The binder covered a surface where helices, strands and loops of the target met, with aromatic side chains lying alongside lysines, arginines and histidines. The target was a putative protein from Alphaproteobacteria with distant similarity to the heme-degrading oxygenase IsdG, and the binder was a helical minibinder of 72 residues. Every structure and outcome here was computed by prediction, and none was measured in an assay.

Target sequence: MSKFIAMNRFKVQKGSEKDFEHVWLSRETHLHELPGFVEFHLLKGPEREDHVLYSSHTVWRSKEDFEAWTKSEQFRKAHARAGSGDVKPLYVGHPEFEGFTVLMEQTNDGTSKTPVAAE

Starting binder: SIDPWDLLEKLLEDNDFESFDDFMAAYRKVARRQGVFDDDDALEKFLSKYYDYFQFIYNLHQFLRREKKAKQ

At the start, helix 3 of the binder made nearly all the contacts. Its F56 lay against target N8, F66, F75 and F97, with Y53 to one side on target F75, R76 and H79, and L60 and F63 to the other, both reaching target F97. From helix 1, W5 touched target R76.

With W5Y/Q55E engineered into this binder, the target was predicted to find it a tighter partner. Tyrosine at position 5 rested on target R76 as tryptophan had. In helix 3, E55 kept the glutamine's hydrogen bond to target H94, added one to Y91, and packed against Y91 and P95 in place of H94. Binder I57 also reached target F75. A carboxylate is a good acceptor for a tyrosine hydroxyl, which may explain the gain, although the swaps were not separated. This mutant became the running best.

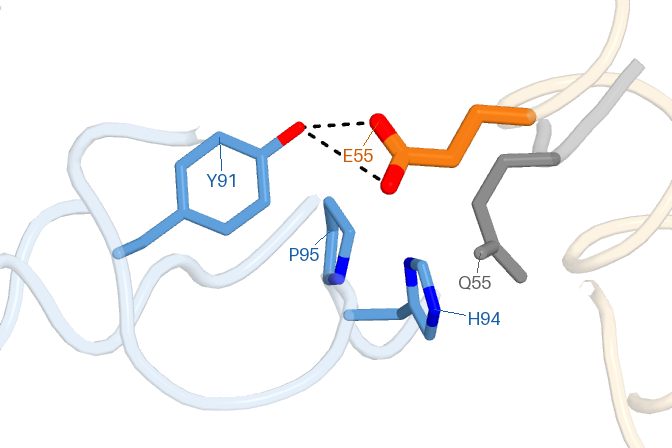
Q55E beside target Y91, H94 and P95, with the old side chain gray, the new one orange and target residues blue. Dashes in these pictures mark polar contacts in a single prediction; the text follows the consensus of the predictions, so the two can differ.

For the Y5L/E67H mutant, predicted affinity fell relative to the running best. Leucine still touched target R76, and binder Y53 picked up target H79, but H67 in helix 3 lost the glutamate's salt bridge to target K63. A mostly neutral histidine is a poor partner for lysine, though losing the aromatic ring against the arginine could also have mattered. Neither swap was kept.

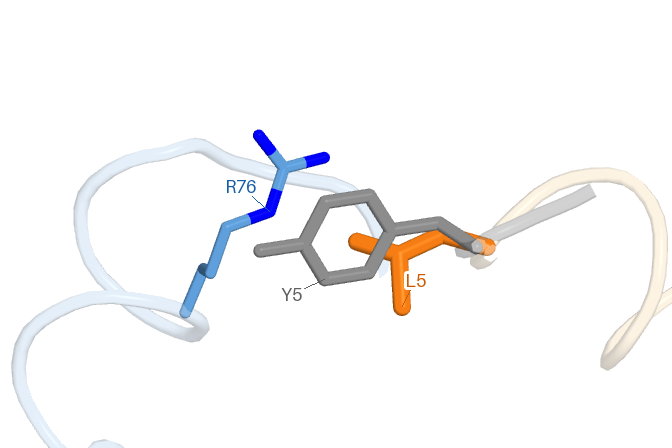
Y5L next to target R76.

On a quick pass, Y53H seemed to help modelled binding. Histidine sat against target F75 and R76 just as tyrosine had, while nearby binder F56 gained contact with target W69. Perhaps the smaller, polar ring let helix 3 settle more closely onto the target's aromatic residues. The swap was carried forward.

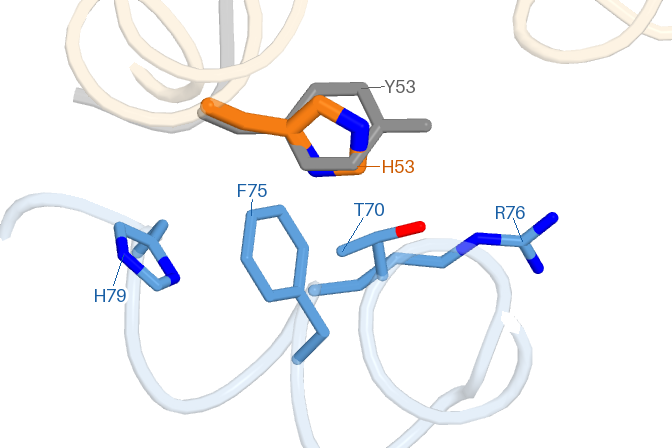
Y53H among target T70, F75, R76 and H79.

For F23Y/F63W, the computed binding call was an improvement on the running best. Position 23, in helix 2, had no lasting contact with the target in either form. W63 retained the phenylalanine's contacts with target F97, E98 and G99 and extended to F4, although the salt bridge between binder E67 and target K63 disappeared. The broader indole plausibly covered these strands better, but an indirect effect of Y23 could not be excluded. Both swaps stayed.

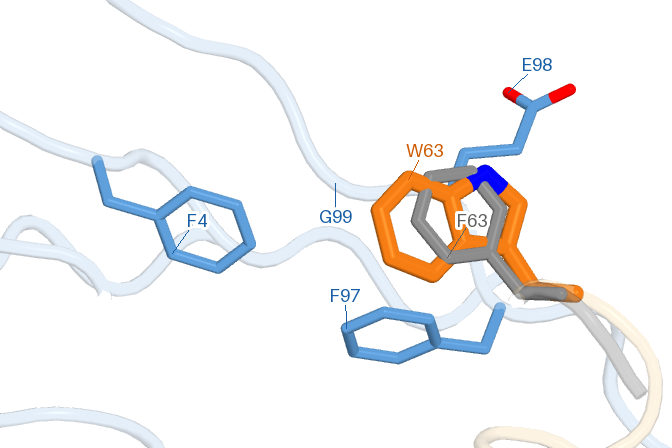
F63W with target F4, F97, E98 and G99.

Judged against the running best, D52E/H53F/F54H conferred greatly diminished binding in the prediction. All three lay in helix 3. D52 had leaned on target H79 and R81 and formed a salt bridge with R81; the longer glutamate gave these up and paired with target R27. F53 kept the histidine's contacts with target F75 and R76, and position 54 stayed off the interface. Losing R81 or the polar ring at 53 could have been costly, but this mutant could not apportion the damage. It was discarded.

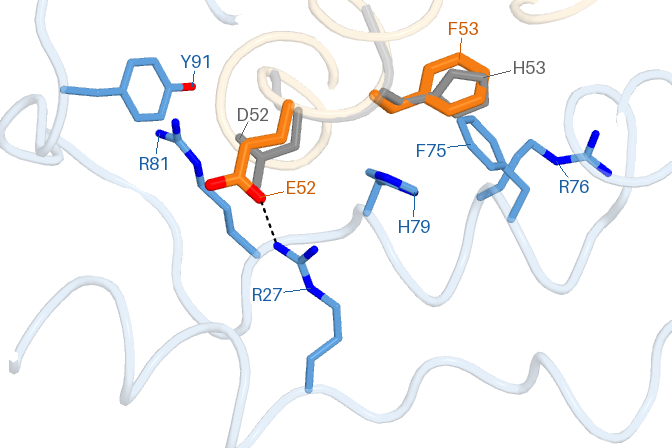
D52E and H53F with target R27, F75, R76, H79, R81 and Y91.

Given a binder carrying S48K, the target was expected to find it an essentially unchanged partner. Serine in helix 3 had only grazed target R81, S84 and G85, and lysine merely brushed R81. The position appeared too peripheral for the added charge to matter much, and serine remained.

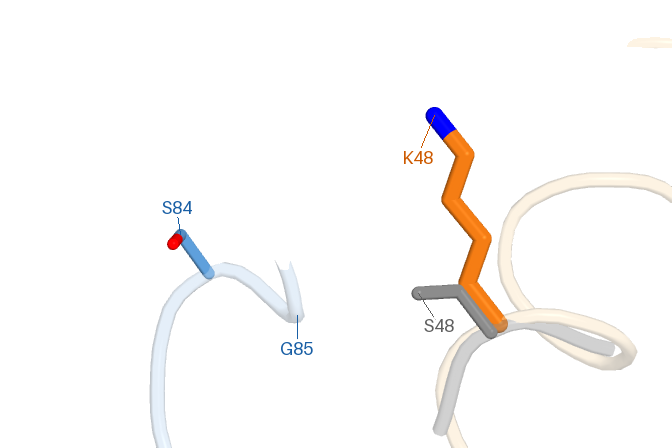
S48K near target S84 and G85.

For the E9H mutant, computed affinity rose above that of the running best. In helix 1, E9 had formed a salt bridge with target K71. Histidine packed against that lysine instead, and binder E13, a turn along, took over the bridge. The binder thus seemed to gain packing without giving up the charge pair. H9 joined the running best.

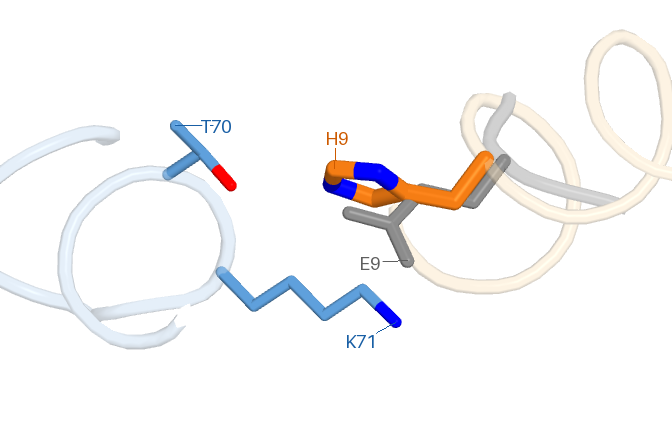
E9H alongside target T70 and K71.

A quick look at E13V/Y51W/R66K suggested that it hurt predicted binding. Valine could not maintain the salt bridge to target K71, and binder H9 lost its hold on that residue too. In helix 3, W51 lay against target R81 as tyrosine had, while K66 lost the arginine's hydrogen bond to the backbone of target F97. The polar losses were the likelier cause, though no swap was isolated. All three were dropped.

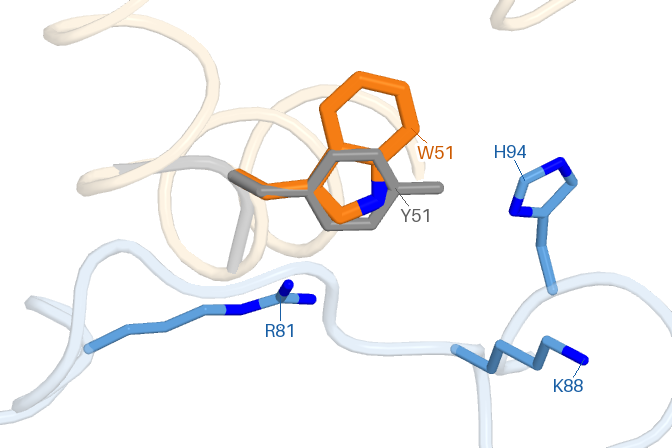
Y51W with target R81, K88 and H94.

The call on W63G was that modelled binding weakened sharply. Tryptophan had spread across target F4, F97, E98 and G99, whereas glycine scarcely reached F97, and binder F56 lost its own contact with F97. This single swap pointed to a need for a large side chain over the strands; glycine's flexibility may also have loosened the helix. W63 was retained.

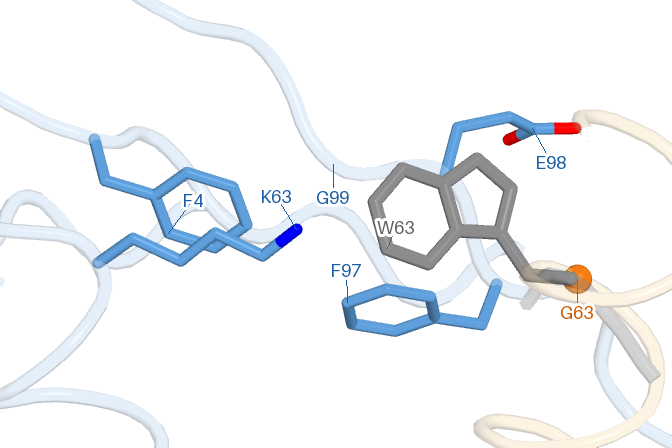
W63G amid target F4, K63, F97, E98 and G99.

Set against the running best, Y50N/I57L/N59G conferred improved predicted binding. Within helix 3, the packing of Y50 on target A80 gave way to a faint touch of asparagine on H79 and A80, and L57 met target F75 as isoleucine had. G59 lost the asparagine's packing and hydrogen bond with the target at P95, only skimming F97. Binder E13 also lost its bridge to target K71. These contacts did not explain the gain. All three swaps entered the running best.

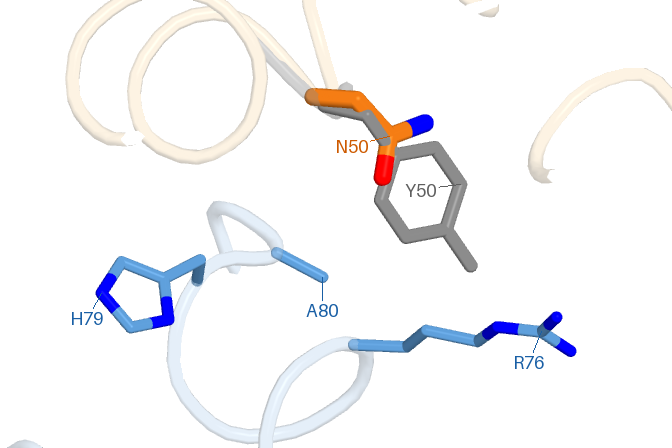
Y50N near target R76, H79 and A80.

With S48K/H53F built in, the target was predicted to find the binder a looser partner. K48 rested on target G85, where serine had just brushed R81, and F53 added target H79 to F75 and R76. Because S48K had been neutral in an earlier background, suspicion fell on the phenylalanine despite its extra contact. The running best stood.

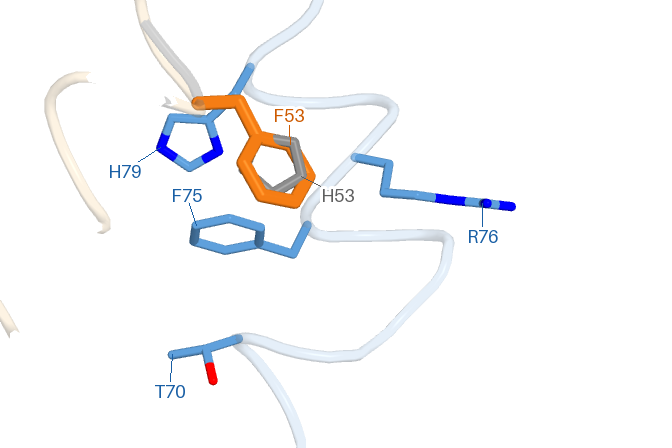
H53F with target T70, F75, R76 and H79.

For D3N/E13A/F56M, expected affinity dropped below that of the running best. D3, in a loop at the binder's start, had formed a salt bridge with target R76 that neutral asparagine could not, and A13 lost a marginal contact with target K71. F56 had nestled among target N8, F66, W69, F75 and F97, but methionine held only F75. A flexible chain probably filled this aromatic site less well than a ring, though the lost charge pair may have shared the blame. The mutant was set aside.

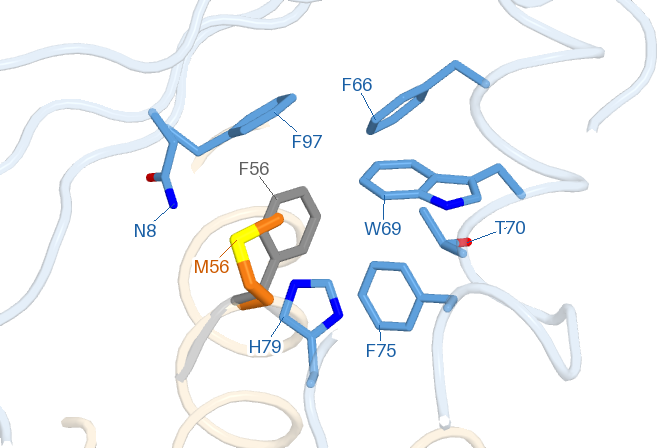
F56M among target N8, F66, W69, T70, F75, H79 and F97.

A pass over H53F alone indicated that it badly hurt computed binding. Phenylalanine again kept target F75 and R76 and added H79, so no missing contact accounted for the result. Histidine had now outperformed both tyrosine and phenylalanine in single swaps, suggesting that this spot suited a compact, polar ring better than a larger one. H53 stayed.

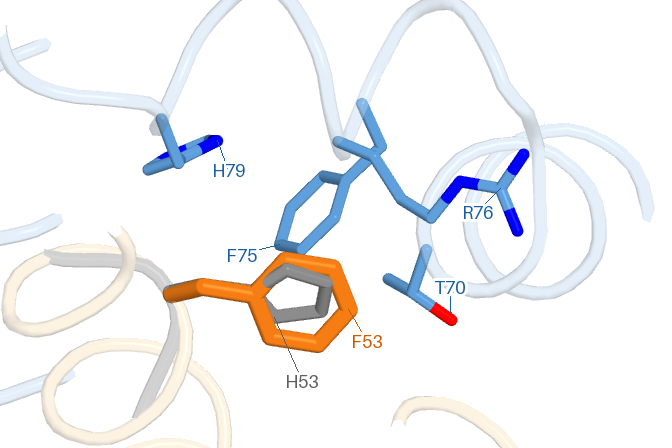
The lone H53F swap beside target T70, F75, R76 and H79.

For K49E/H53F, the predicted call was much weaker binding than the running best. In helix 3, E49 preserved the main-chain hydrogen bond to target R81, which needs no particular side chain, but lost the lysine's packing on target A80. Binder Y51 came away from R81, and F53 once more added target H79. Placing an acid near the arginine did not rescue the phenylalanine, and neither swap was adopted.

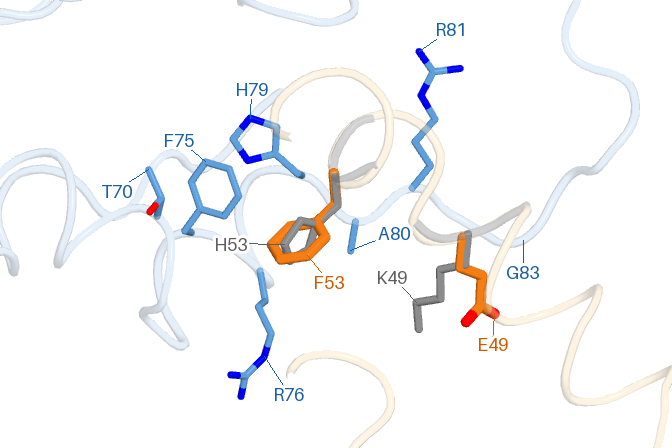
H53F and K49E with target F75, R76, H79, A80 and R81.

Compared with the running best, H53F/L60F conferred diminished binding in the model. F53 again reached target H79, and F60 touched target F66 and F97 as leucine had. Binder E13 regained its bridge to target K71 and L57 met target T70, while Y51 left target R81. The loss was smaller than with H53F alone, so F60 may have compensated in part, but it was never tried beside H53. The pair was not kept.

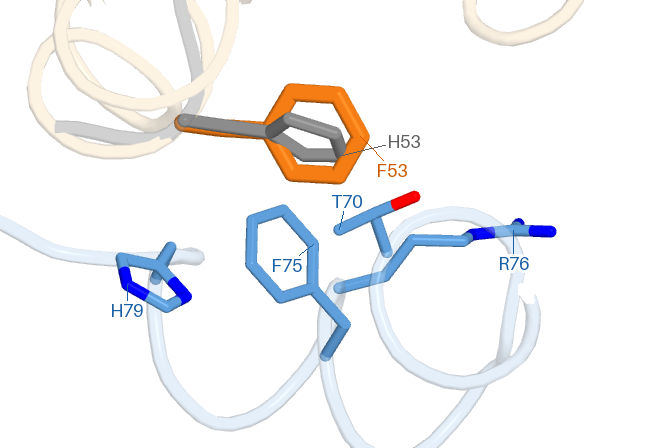
H53F shown against target T70, F75, R76 and H79.

Once Y51S/H53L/G59Y was engineered in, the target was expected to find the binder a looser partner. S51 replaced packing on target R81 with a hydrogen bond, and L53 held target F75 but traded R76 for H79. Y59 lay on target H94, while binder F20 and E55 lost their packing and hydrogen bond, respectively, to that histidine, as though the tyrosine had crowded them out. Binder D52 also left target H79. New contacts from binder E13 to target K71 and from L60 to target T70 apparently did not make up the difference, and the running best was unchanged.

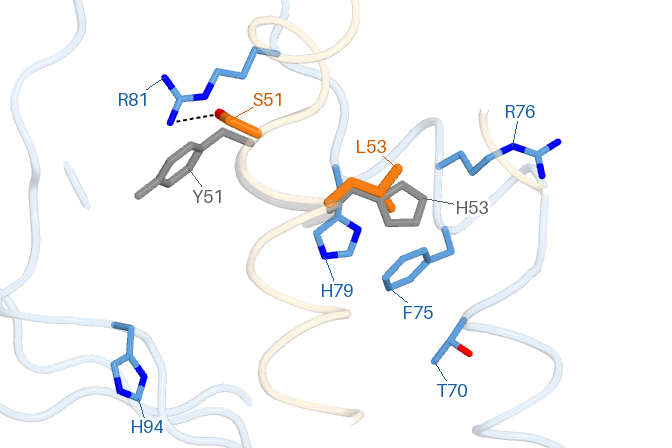
H53L and Y51S with target T70, F75, R76, H79, R81 and H94.

The best design overall carried W5Y/E9H/F23Y/Y50N/Y53H/Q55E/I57L/N59G/F63W. It was predicted to bind far better than the starting binder, and its interface was modelled with confidence.

Final binder: SIDPYDLLHKLLEDNDFESFDDYMAAYRKVARRQGVFDDDDALEKFLSKNYDHFEFLYGLHQWLRREKKAKQ

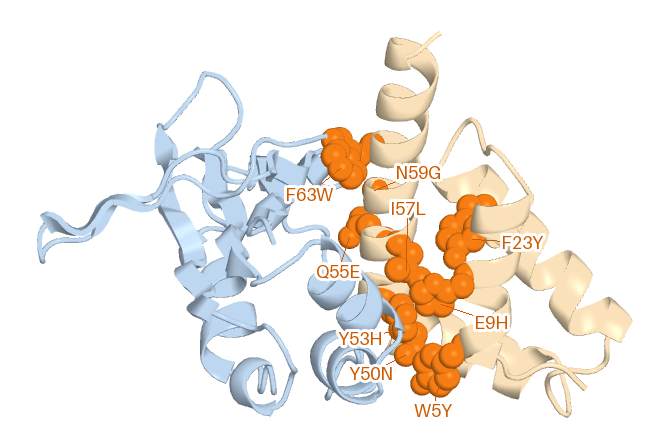
The whole final complex, with the target pale blue, the binder pale orange and the side chains that differ from the start as orange spheres.

Taken together, the predictions favored a hydrophobic face on binder helix 3: phenylalanine at 56 among target F66, W69, F75 and F97, leucines at 57 and 60 beside it, and a broad tryptophan at 63 across target F4 and F97 to G99. At 53, against target F75 and R76, they preferred histidine. Single swaps gave the clearest support to H53, to bulk at 63, and to H9 against target K71.

Around that face, the favored design matched the target's polar groups, although the evidence here came from combined swaps. Binder D3 paired with target R76, D52 with target R27 and R81, and E55 with target Y91 and H94, while R66 hydrogen-bonded to the backbone of target F97. Binder Y5 and Y51 lay against target R76 and R81, respectively.

The predictions most clearly disfavored phenylalanine at 53 and glycine at 63. More tentatively, they argued against removing the ring at 56, lengthening the acid at 52, putting a bulky ring at 59, or giving up the polar contacts at 3 and 66.